Scientist: The target is a thioredoxin family protein from Brevibacillus.

Target sequence: MPDEQEKNTLMVFTNDMCGTCKHVITELDHVKRHYTDLRIIVVSSPIYYEEGLQVPDGVHLIRSDELMNTYLIHSVPTAMLIDREGIILATQSVSSYENIMDMIGLSAEKVS

Starting minibinder sequence: NYSAANLIFLIIVYLEQNDDKNVKKALEEYLKIEGLDFKSFEEFKDYFKKFGLSDEQIKRLWDLIQ

Predicted starting complex, target first:
């Protein structure tokens, strides 16, 4: 049974032509294993055709340019930490597992 | 406007979790703060498809607010 009211969300904005994005996506299962109560969503701009974009098990995929525009995302990859009420706790350009973990760690006092 | 973005985010998350109660709450609030009043499903669909929702998901949203 999912516990939607107890989870923060990590949103990772990407596109299909971004090599750094693909690297970051492959590391999201490590993030999920460390933060087991974290929902992880990859948002991919469908500007370029790429069928079969894969995300790790337990990571959600949304394809939308408009969602990026709504969050004012103009570069990728960008990670965003969002609380259970939808309030943005942090937004940061990322290139690695380490960048993501640093962002989440700096926000830990608010989320715990 | 982050309030609107947050609500679109919640709609998307709750749709993927099949949580219609929370989808309806977030959608109603979104329409209220954006001042949106759709006269037809076609207008509603044209608006929401830009957020990456399928036709089926958009129909679910529409049905929830009827």
């Amino acid at each position: 049974m999912p516990d939607e009211q107890e989870k923060n969300t990590l949103m990772v904005f990407t596109n299909d032509m971004c090599g750094t994005c693909k690297h970051v996506i492959t590391e999201l299962d490590h993030v999920k294993r460390h933060y087991t109560d974290l929902r992880i969503i990859v948002v991919s701009s469908p500007i370029y055709y790429e069928e079969g974009l894969q995300v790790p098990d337990g990571v959600h995929l949304i394809r939308s340019d408009e969602l990026m525009n709504t969050y004012l995302i103009h570069s990728v990859p960008t990670a965003m930490l969002i609380d259970r009420e939808g309030i943005i706790l942090a937004t940061q350009s990322v290139s690695s597992y380490e960048n993501i973990m640093d962002m989440i760690g700096l926000s830990a006092e608010k989320v715990s | 406007n982050y309030s609107a973005a947050n609500l679109i985010f919640l709609i998307i998350v709750y749709l993927e979790q099949n949580d219609d109660k929370n989808v309806k709450k977030a959608l109603e609030e979104y329409l209220k703060i954006e001042g949106l009043d759709f006269k037809s499903f076609e207008e509603f669909k044209d608006y929401f498809k830009k957020f990456g929702l399928s036709d089926e998901q958009i129909k679910r949203l529409w049905d929830l607010i009827q």

The structures and binding outcomes we discuss all come from computation, and none is a measurement.

The first step is K50L, in the binder's third helix. Might this variant be expected to bind more poorly?

Colleague: Yes, poorer binding is expected. Leucine replaces a positive charge with a hydrophobic branch, but neither version settles into a reliable position on the target, so contacts cannot explain the drop. The starting design remains the baseline.

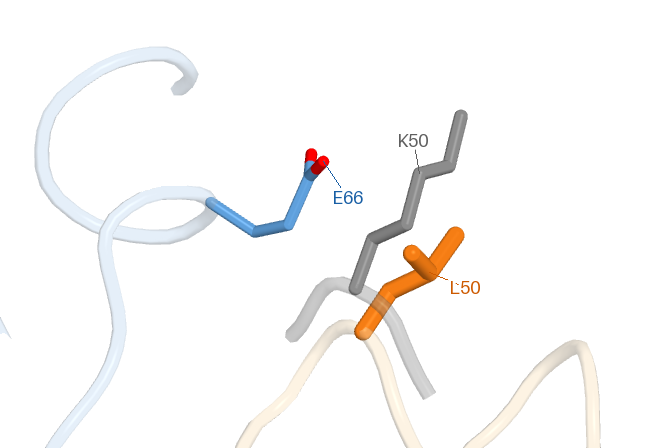
K50L is shown near the target's E66, with the old side chain gray, the new one orange and target residues blue. Each close-up shows one of several predicted models, with close polar atoms joined by dashes; some don't hold up in repeat predictions, and the text doesn't count them.

Scientist: Is L15V, in the binder's first helix, worth pursuing?

Colleague: Not for binding, which is predicted to be about the same. Valine is a smaller hydrophobic residue than leucine, and the binder's placement is uncertain with either. L15 stays.

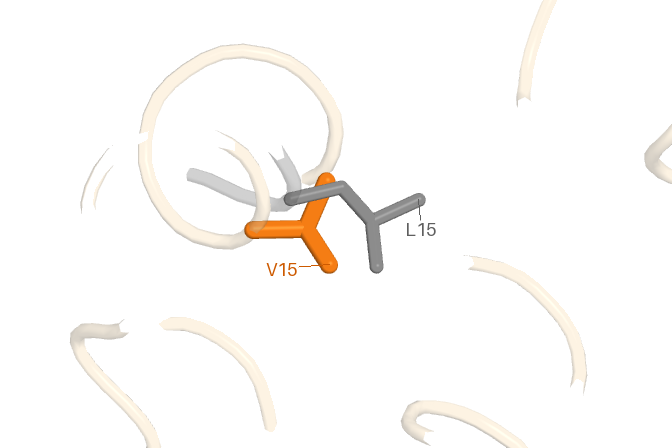
L15V is shown with no target residue close enough to draw.

Scientist: How would you categorise Q17D, also in the first helix: affinity-enhancing, reducing or neutral?

Colleague: Affinity-enhancing, by prediction. With glutamine, the model has no dependable placement for the binder. With aspartate it finds one, in which D17 forms a salt bridge with the target's R39. A negative charge complements arginine as a neutral amide cannot, and that pairing may help fix the helix in place. Q17D enters the baseline.

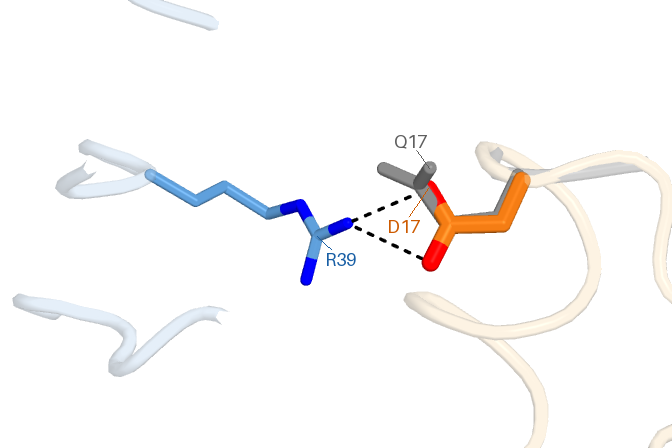
Q17D is shown beside the target's R39, with the old binder laid onto the new pose.

Scientist: What would you expect I12A to do to binding strength, if anything?

Colleague: Probably weaken it a great deal. In the baseline, I12 reaches from the first helix to pack against the target's I62 and L67. With alanine, the model can no longer place the binder convincingly. A methyl group presumably falls short of this hydrophobic patch, removing an anchor. We keep I12.

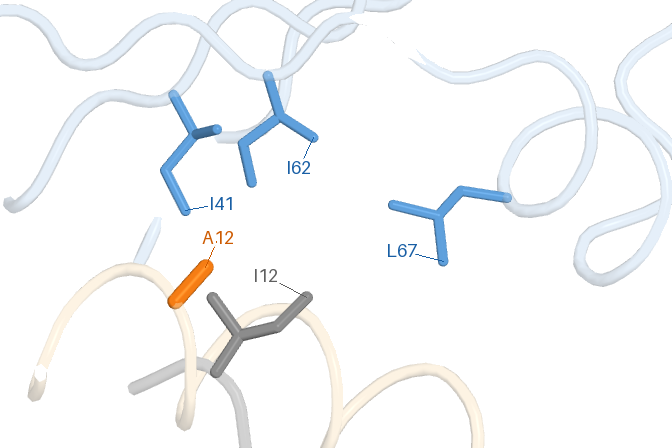
I12A is shown with the target's I41, I62 and L67.

Scientist: Next door is V13L. Might it be expected to bind more poorly?

Colleague: Yes, much poorer binding is expected. The binder's V13 rests against the target's R39, the arginine that pairs with D17, and with leucine the whole arrangement becomes uncertain. Both side chains are hydrophobic, so I suspect size or shape: leucine reaches farther and may crowd the arginine. Valine stays.

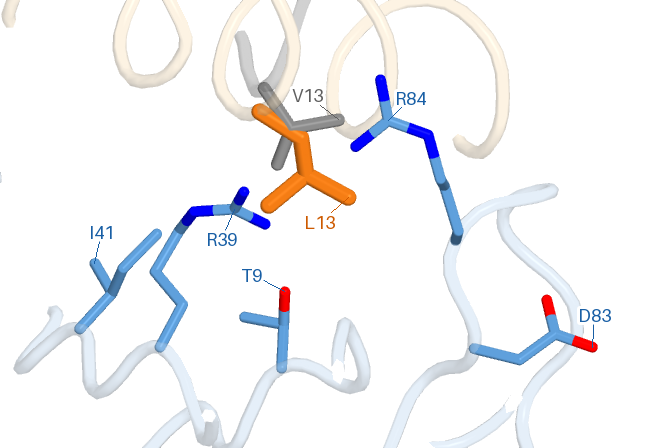
V13L is shown with the target's T9, R39, I41, D83 and R84.

Scientist: Is F9G, one turn earlier in that helix, worth pursuing?

Colleague: No, it is predicted to bind far worse. The binder's F9 lies against the target's T9, M11, I82 and G86, and the glycine variant has no well-defined binding position. Losing the ring probably leaves that largely nonpolar surface uncovered, and glycine also tends to destabilise helices. F9 is retained.

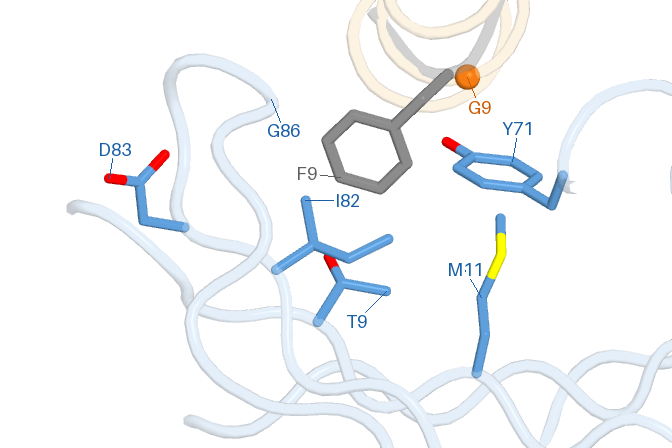
F9G is shown with the target's T9, M11, Y71, I82, D83 and G86, the variant laid onto the earlier design's pose.

Scientist: Which category fits E16I, in the first helix?

Colleague: Strongly affinity-enhancing, in the model. The binder's E16 forms a salt bridge with the target's R39. Isoleucine gives that up and packs against the target's R39, I41 and H60, while the binder's A5 loses its packing on the target's T70. Since D17 already offers the arginine a negative charge, position 16 seems better spent covering nonpolar surface, which includes arginine's own carbon stem. E16I is carried forward.

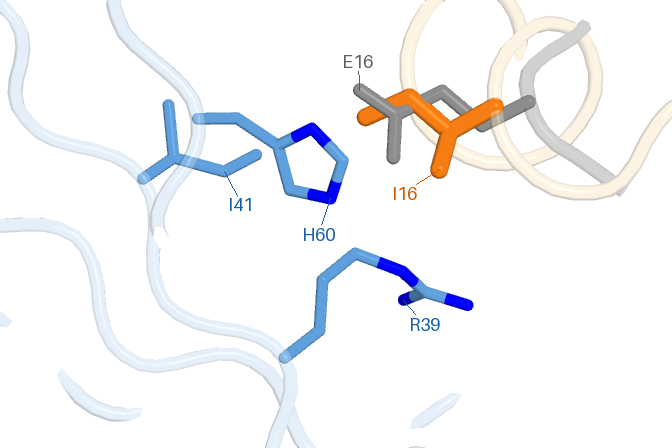
E16I is shown with the target's R39, I41 and H60.

Scientist: What should I8S do to the strength of binding?

Colleague: Probably weaken it. I8, in the first helix, only grazes the target's L67, and serine makes similarly faint contact with L67 and T70. Those contacts hardly account for the decline. Isoleucine may help shelter the hydrophobic patch from water, or suit the helix better than a small polar residue. The baseline keeps I8.

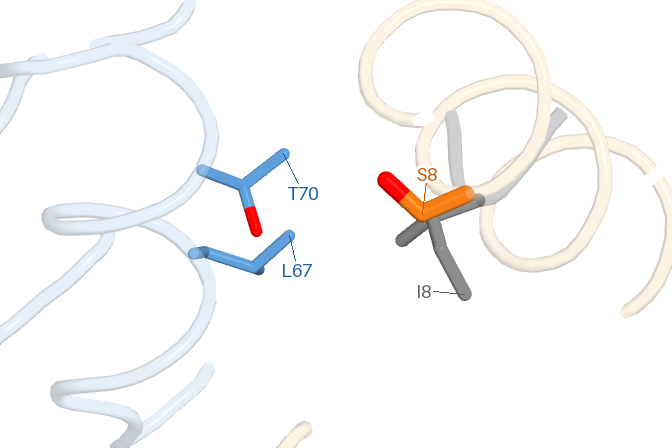
I8S is shown with the target's L67 and T70.

Scientist: Might N6Q, near the start of the first helix, be expected to bind more poorly?

Colleague: No, it should bind better, according to the prediction. The binder's N6 hydrogen-bonds to the backbone of G86 in a target loop. Glutamine bonds to the backbone of the target's E85 instead and packs against G86. It carries the same amide on a longer chain, which plausibly lets it lie along the loop while still making a hydrogen bond. Q6 joins the baseline.

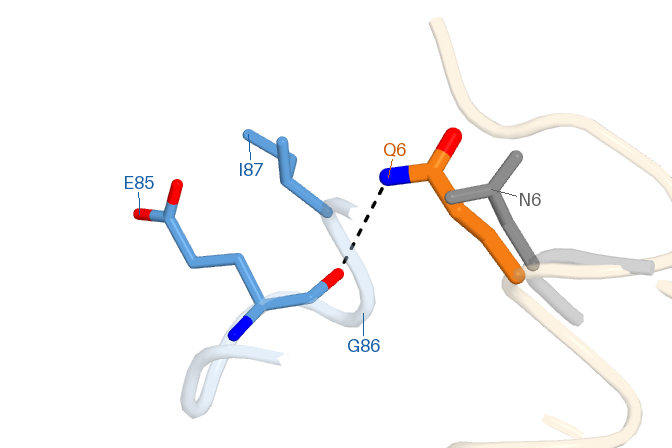
N6Q is shown with the target's E85, G86 and I87.

Scientist: Is the neighbouring edit A5R worth pursuing?

Colleague: Yes, it is predicted to bind better. The binder's A5 touches Y71 on a target helix and shares a backbone hydrogen bond with it. Arginine lacks that bond but packs against both T70 and Y71. No salt bridge appears, so the benefit more likely comes from the long side chain covering extra surface than from its charge. We carry R5 forward.

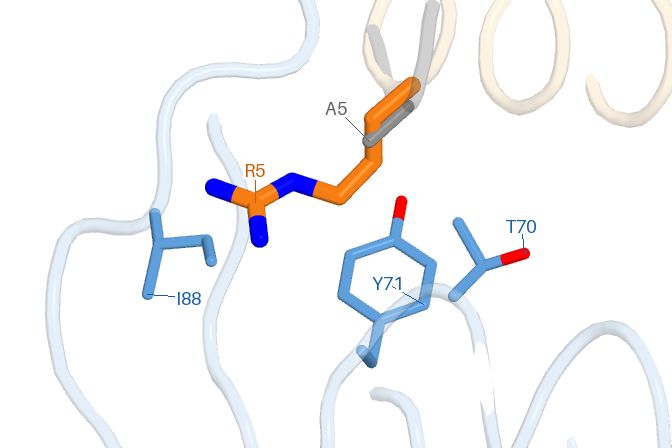
A5R is shown with the target's T70, Y71 and I88.

Scientist: Back at the binder's position 9, how would you classify F9L?

Colleague: As sharply affinity-reducing, by prediction. Leucine keeps the contacts with the target's M11 and I82 but loses those with T9 and G86. Other contacts shift too. The binder's L10 moves from the target's E85 to Q5, and I16 loses its packing on the target's R39. The binder's R5 gains a backbone hydrogen bond with the target's Y71, and Y14 bonds to the backbone of the target's D3.

These gains evidently do not compensate. Taken with the glycine result, this suggests that the site needs the breadth of the ring as well as its hydrophobicity. F9 stays.

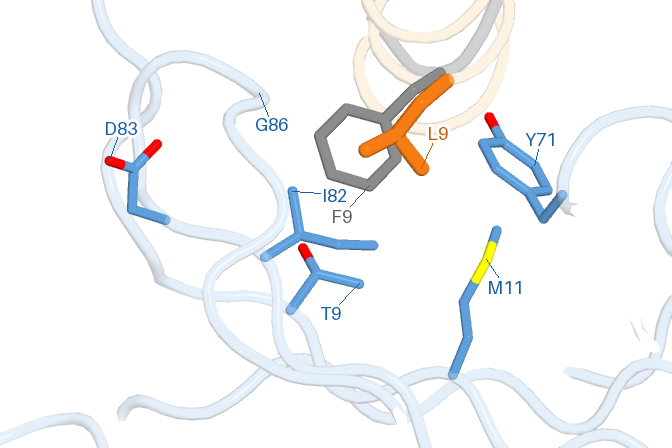
F9L is shown with the target's T9, M11, Y71, I82, D83 and G86.

Scientist: What effect on binding would you expect from I33A, in the binder's second helix?

Colleague: Probably none. Neither isoleucine nor alanine makes lasting contact with the target here. The same substitution is costly in the model at position 12, where the side chain sits in the interface, so location appears to decide its price. The baseline is unchanged.

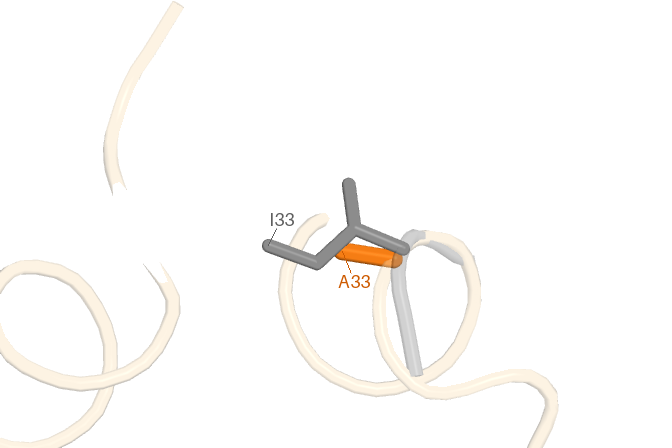
I33A is shown with no target residue near enough to include.

Scientist: Might N18G, in the loop after the first helix, be expected to bind more poorly?

Colleague: No, predicted binding is similar. Although it follows D17 directly, neither asparagine nor glycine engages the target consistently, and loops often accommodate glycine's flexibility. N18 is left in place.

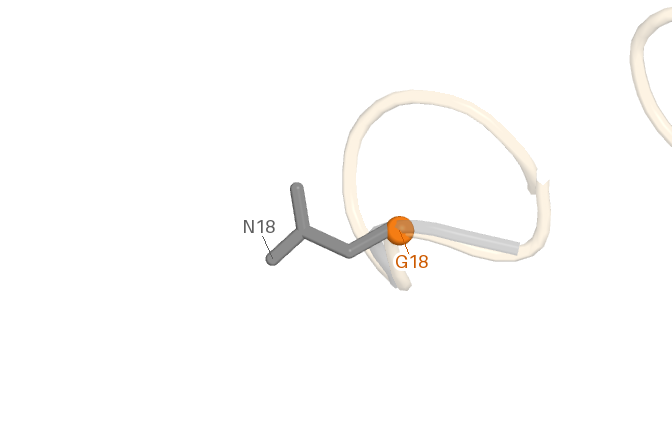
N18G is shown with no target residue within drawing range.

Scientist: Is Y14E, in the first helix, worth pursuing?

Colleague: Not for binding, which is essentially unchanged in the model. Tyrosine has no persistent partner on the target. Glutamate puts a negative charge near the target's E6, and the binder's I16 loses its packing on the target's R39. Both sound unfavourable, so the contacts do not explain the tolerance, though water may screen the like charges. We keep Y14.

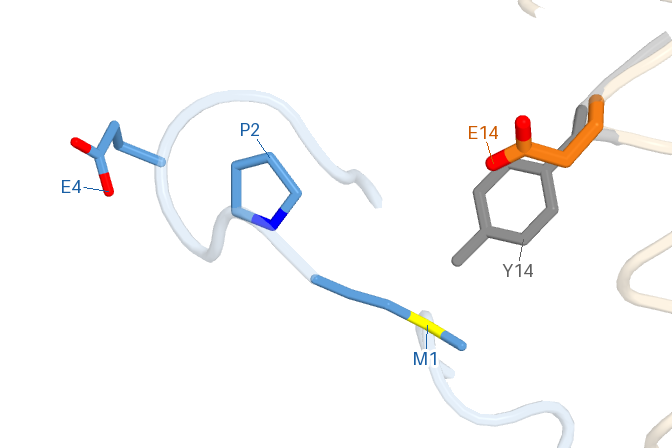
Y14E is shown with the target's M1, P2 and E4.

Scientist: Where does Q6L fall: enhancing, reducing or neutral?

Colleague: Strongly affinity-reducing, as computed. The binder's Q6 hydrogen-bonds to the backbone of the target's E85 and packs on G86, whereas leucine only brushes E85, G86 and I87. Its side chain cannot hydrogen-bond. Both asparagine and glutamine can, and both reach this loop's backbone, so a polar tip seems important here, with glutamine's length fitting best. Q6 remains.

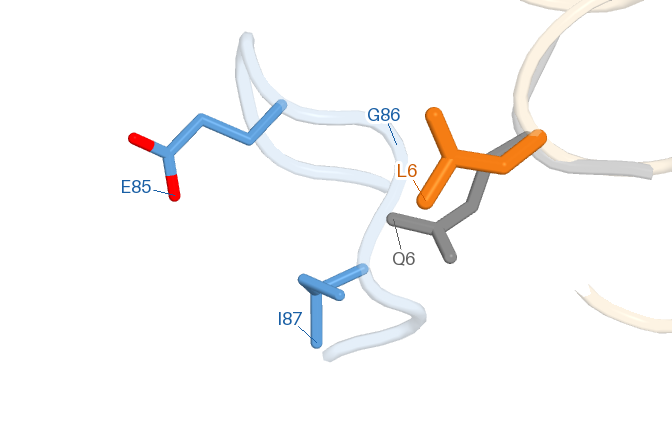
Q6L is shown with the target's E85, G86 and I87.

Scientist: What would you expect L10Y, in the first helix, to do to binding?

Colleague: Probably weaken it. Leucine packs on the target's E85. Tyrosine keeps that contact, adds the target's P2 and Q5, and hydrogen-bonds to the backbone of its R84. The binder's Y2, V13 and Y14 also pick up contacts with the target's M1, Q5 and D3 backbone respectively, while I16 stops packing on the target's R39.

The added contacts mostly involve the target's N-terminal end, which may be too mobile to offer much grip. The bulky ring might also disturb the helix's seating, though the contacts leave the cause unsettled. L10 stays.

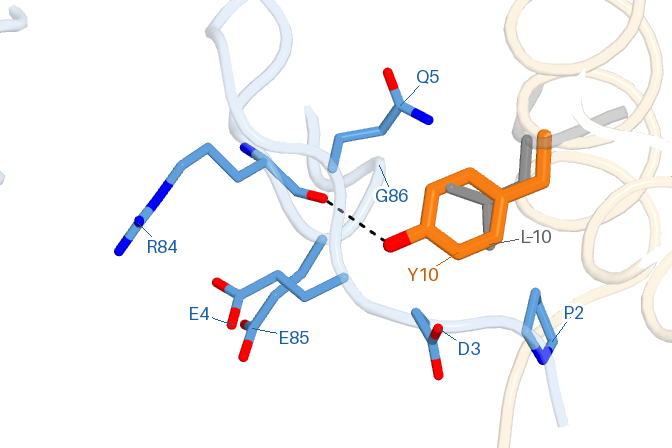
L10Y is shown with the target's P2, D3, E4, Q5, R84, E85 and G86.

Scientist: Might A26K, in the binder's second helix, be expected to bind more poorly?

Colleague: No, binding should be similar, the model suggests. Alanine holds no regular contact with the target, and lysine finds none despite its length and charge. We keep A26.

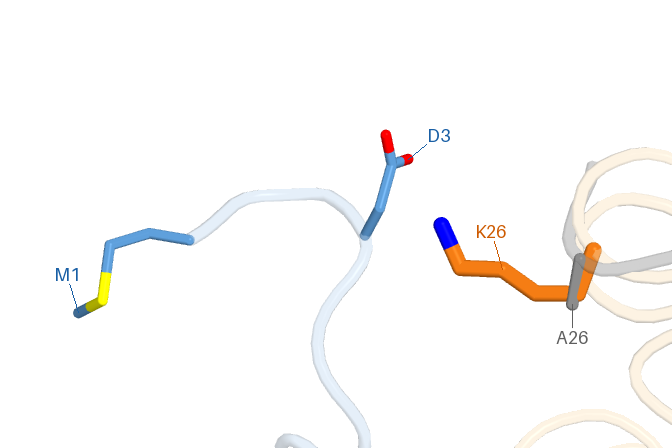
A26K is shown with the target's M1 and D3.

Scientist: Returning to the third helix, is K50V worth pursuing?

Colleague: Not for binding, where little change is predicted. In the current baseline, K50 has a backbone hydrogen bond with the target's S64 and packs against its E66. Valine preserves both, and the binder's Y2 gains a contact with the target's E85. The lysine's charge appears dispensable, but with no advantage to valine, K50 stays.

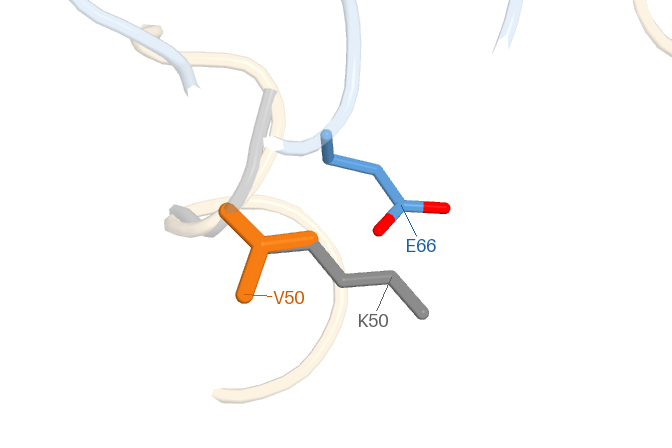
K50V is shown beside the target's E66.

Scientist: And how would you categorise K50E?

Colleague: Affinity-neutral, by prediction. Glutamate keeps the same backbone hydrogen bond with the target's S64 and the packing on its E66, despite the reversed charge. In this arrangement, the backbone's position seems to matter more than the side chain. The earlier decline with leucine remains unexplained, and it arises in a design with no settled placement, so the comparison is weak. K50 is kept.

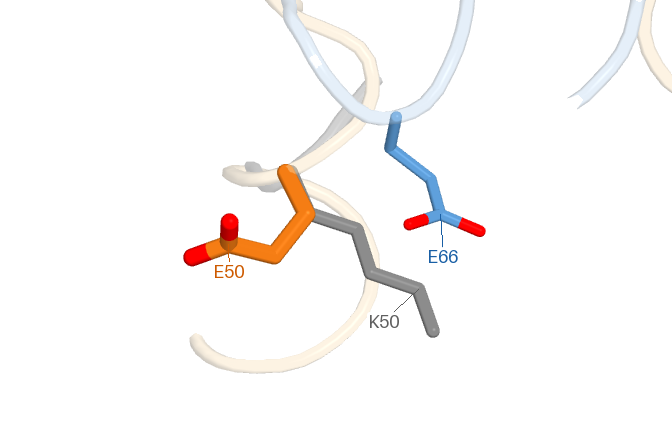
K50E is shown beside the target's E66.

Scientist: Which design is best overall?

Colleague: The one combining Q17D, E16I, N6Q and A5R. It is predicted to bind far better than the starting design, and its interface is modelled with confidence.

Final sequence: NYSARQLIFLIIVYLIDNDDKNVKKALEEYLKIEGLDFKSFEEFKDYFKKFGLSDEQIKRLWDLIQ

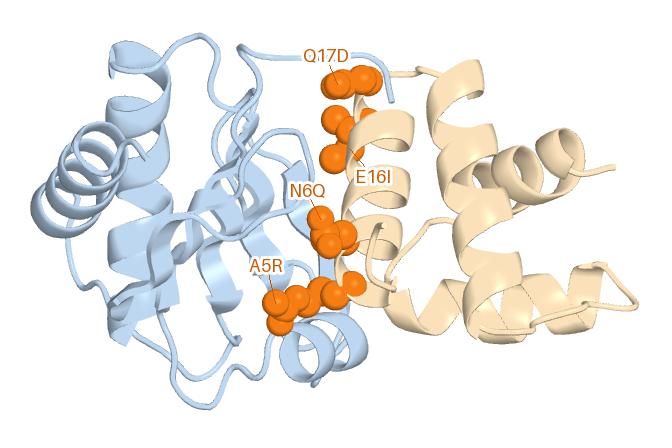
The whole final complex is shown with the target pale blue, the binder pale orange and the side chains that differ from the start as orange spheres.

Scientist: What does this target want from a binder?

Colleague: The predictions favour one helix with a closely fitted hydrophobic face and polar contacts towards each end. At its centre, they favour the binder's aromatic F9 against the target's T9, M11, I82 and G86, and its branched I12 against the target's I62 and L67. Compact V13 suits the space beside the target's R39, and nonpolar I16 covers the target's R39, I41 and H60.

At one end, the binder's acidic D17 pairs with that same arginine. At the other, Q6 offers an amide to the backbone of the target's E85, and the long R5 lies on the target's T70 and Y71. Hydrophobic I8 and L10 are preferred to the replacements tried. The third helix adds the binder's F51 against the target's E66 and L67, though no edit tests it, and a backbone hydrogen bond at position 50 that survives with lysine, valine or glutamate.

The predictions argue against shrinking the binder's positions 9 or 12, enlarging 10 or 13, putting serine at 8, or removing the polar tip at 6. The edits tried at 14, 15, 18, 26 and 33 make little computed difference, so the fit along the contact face deserves attention first.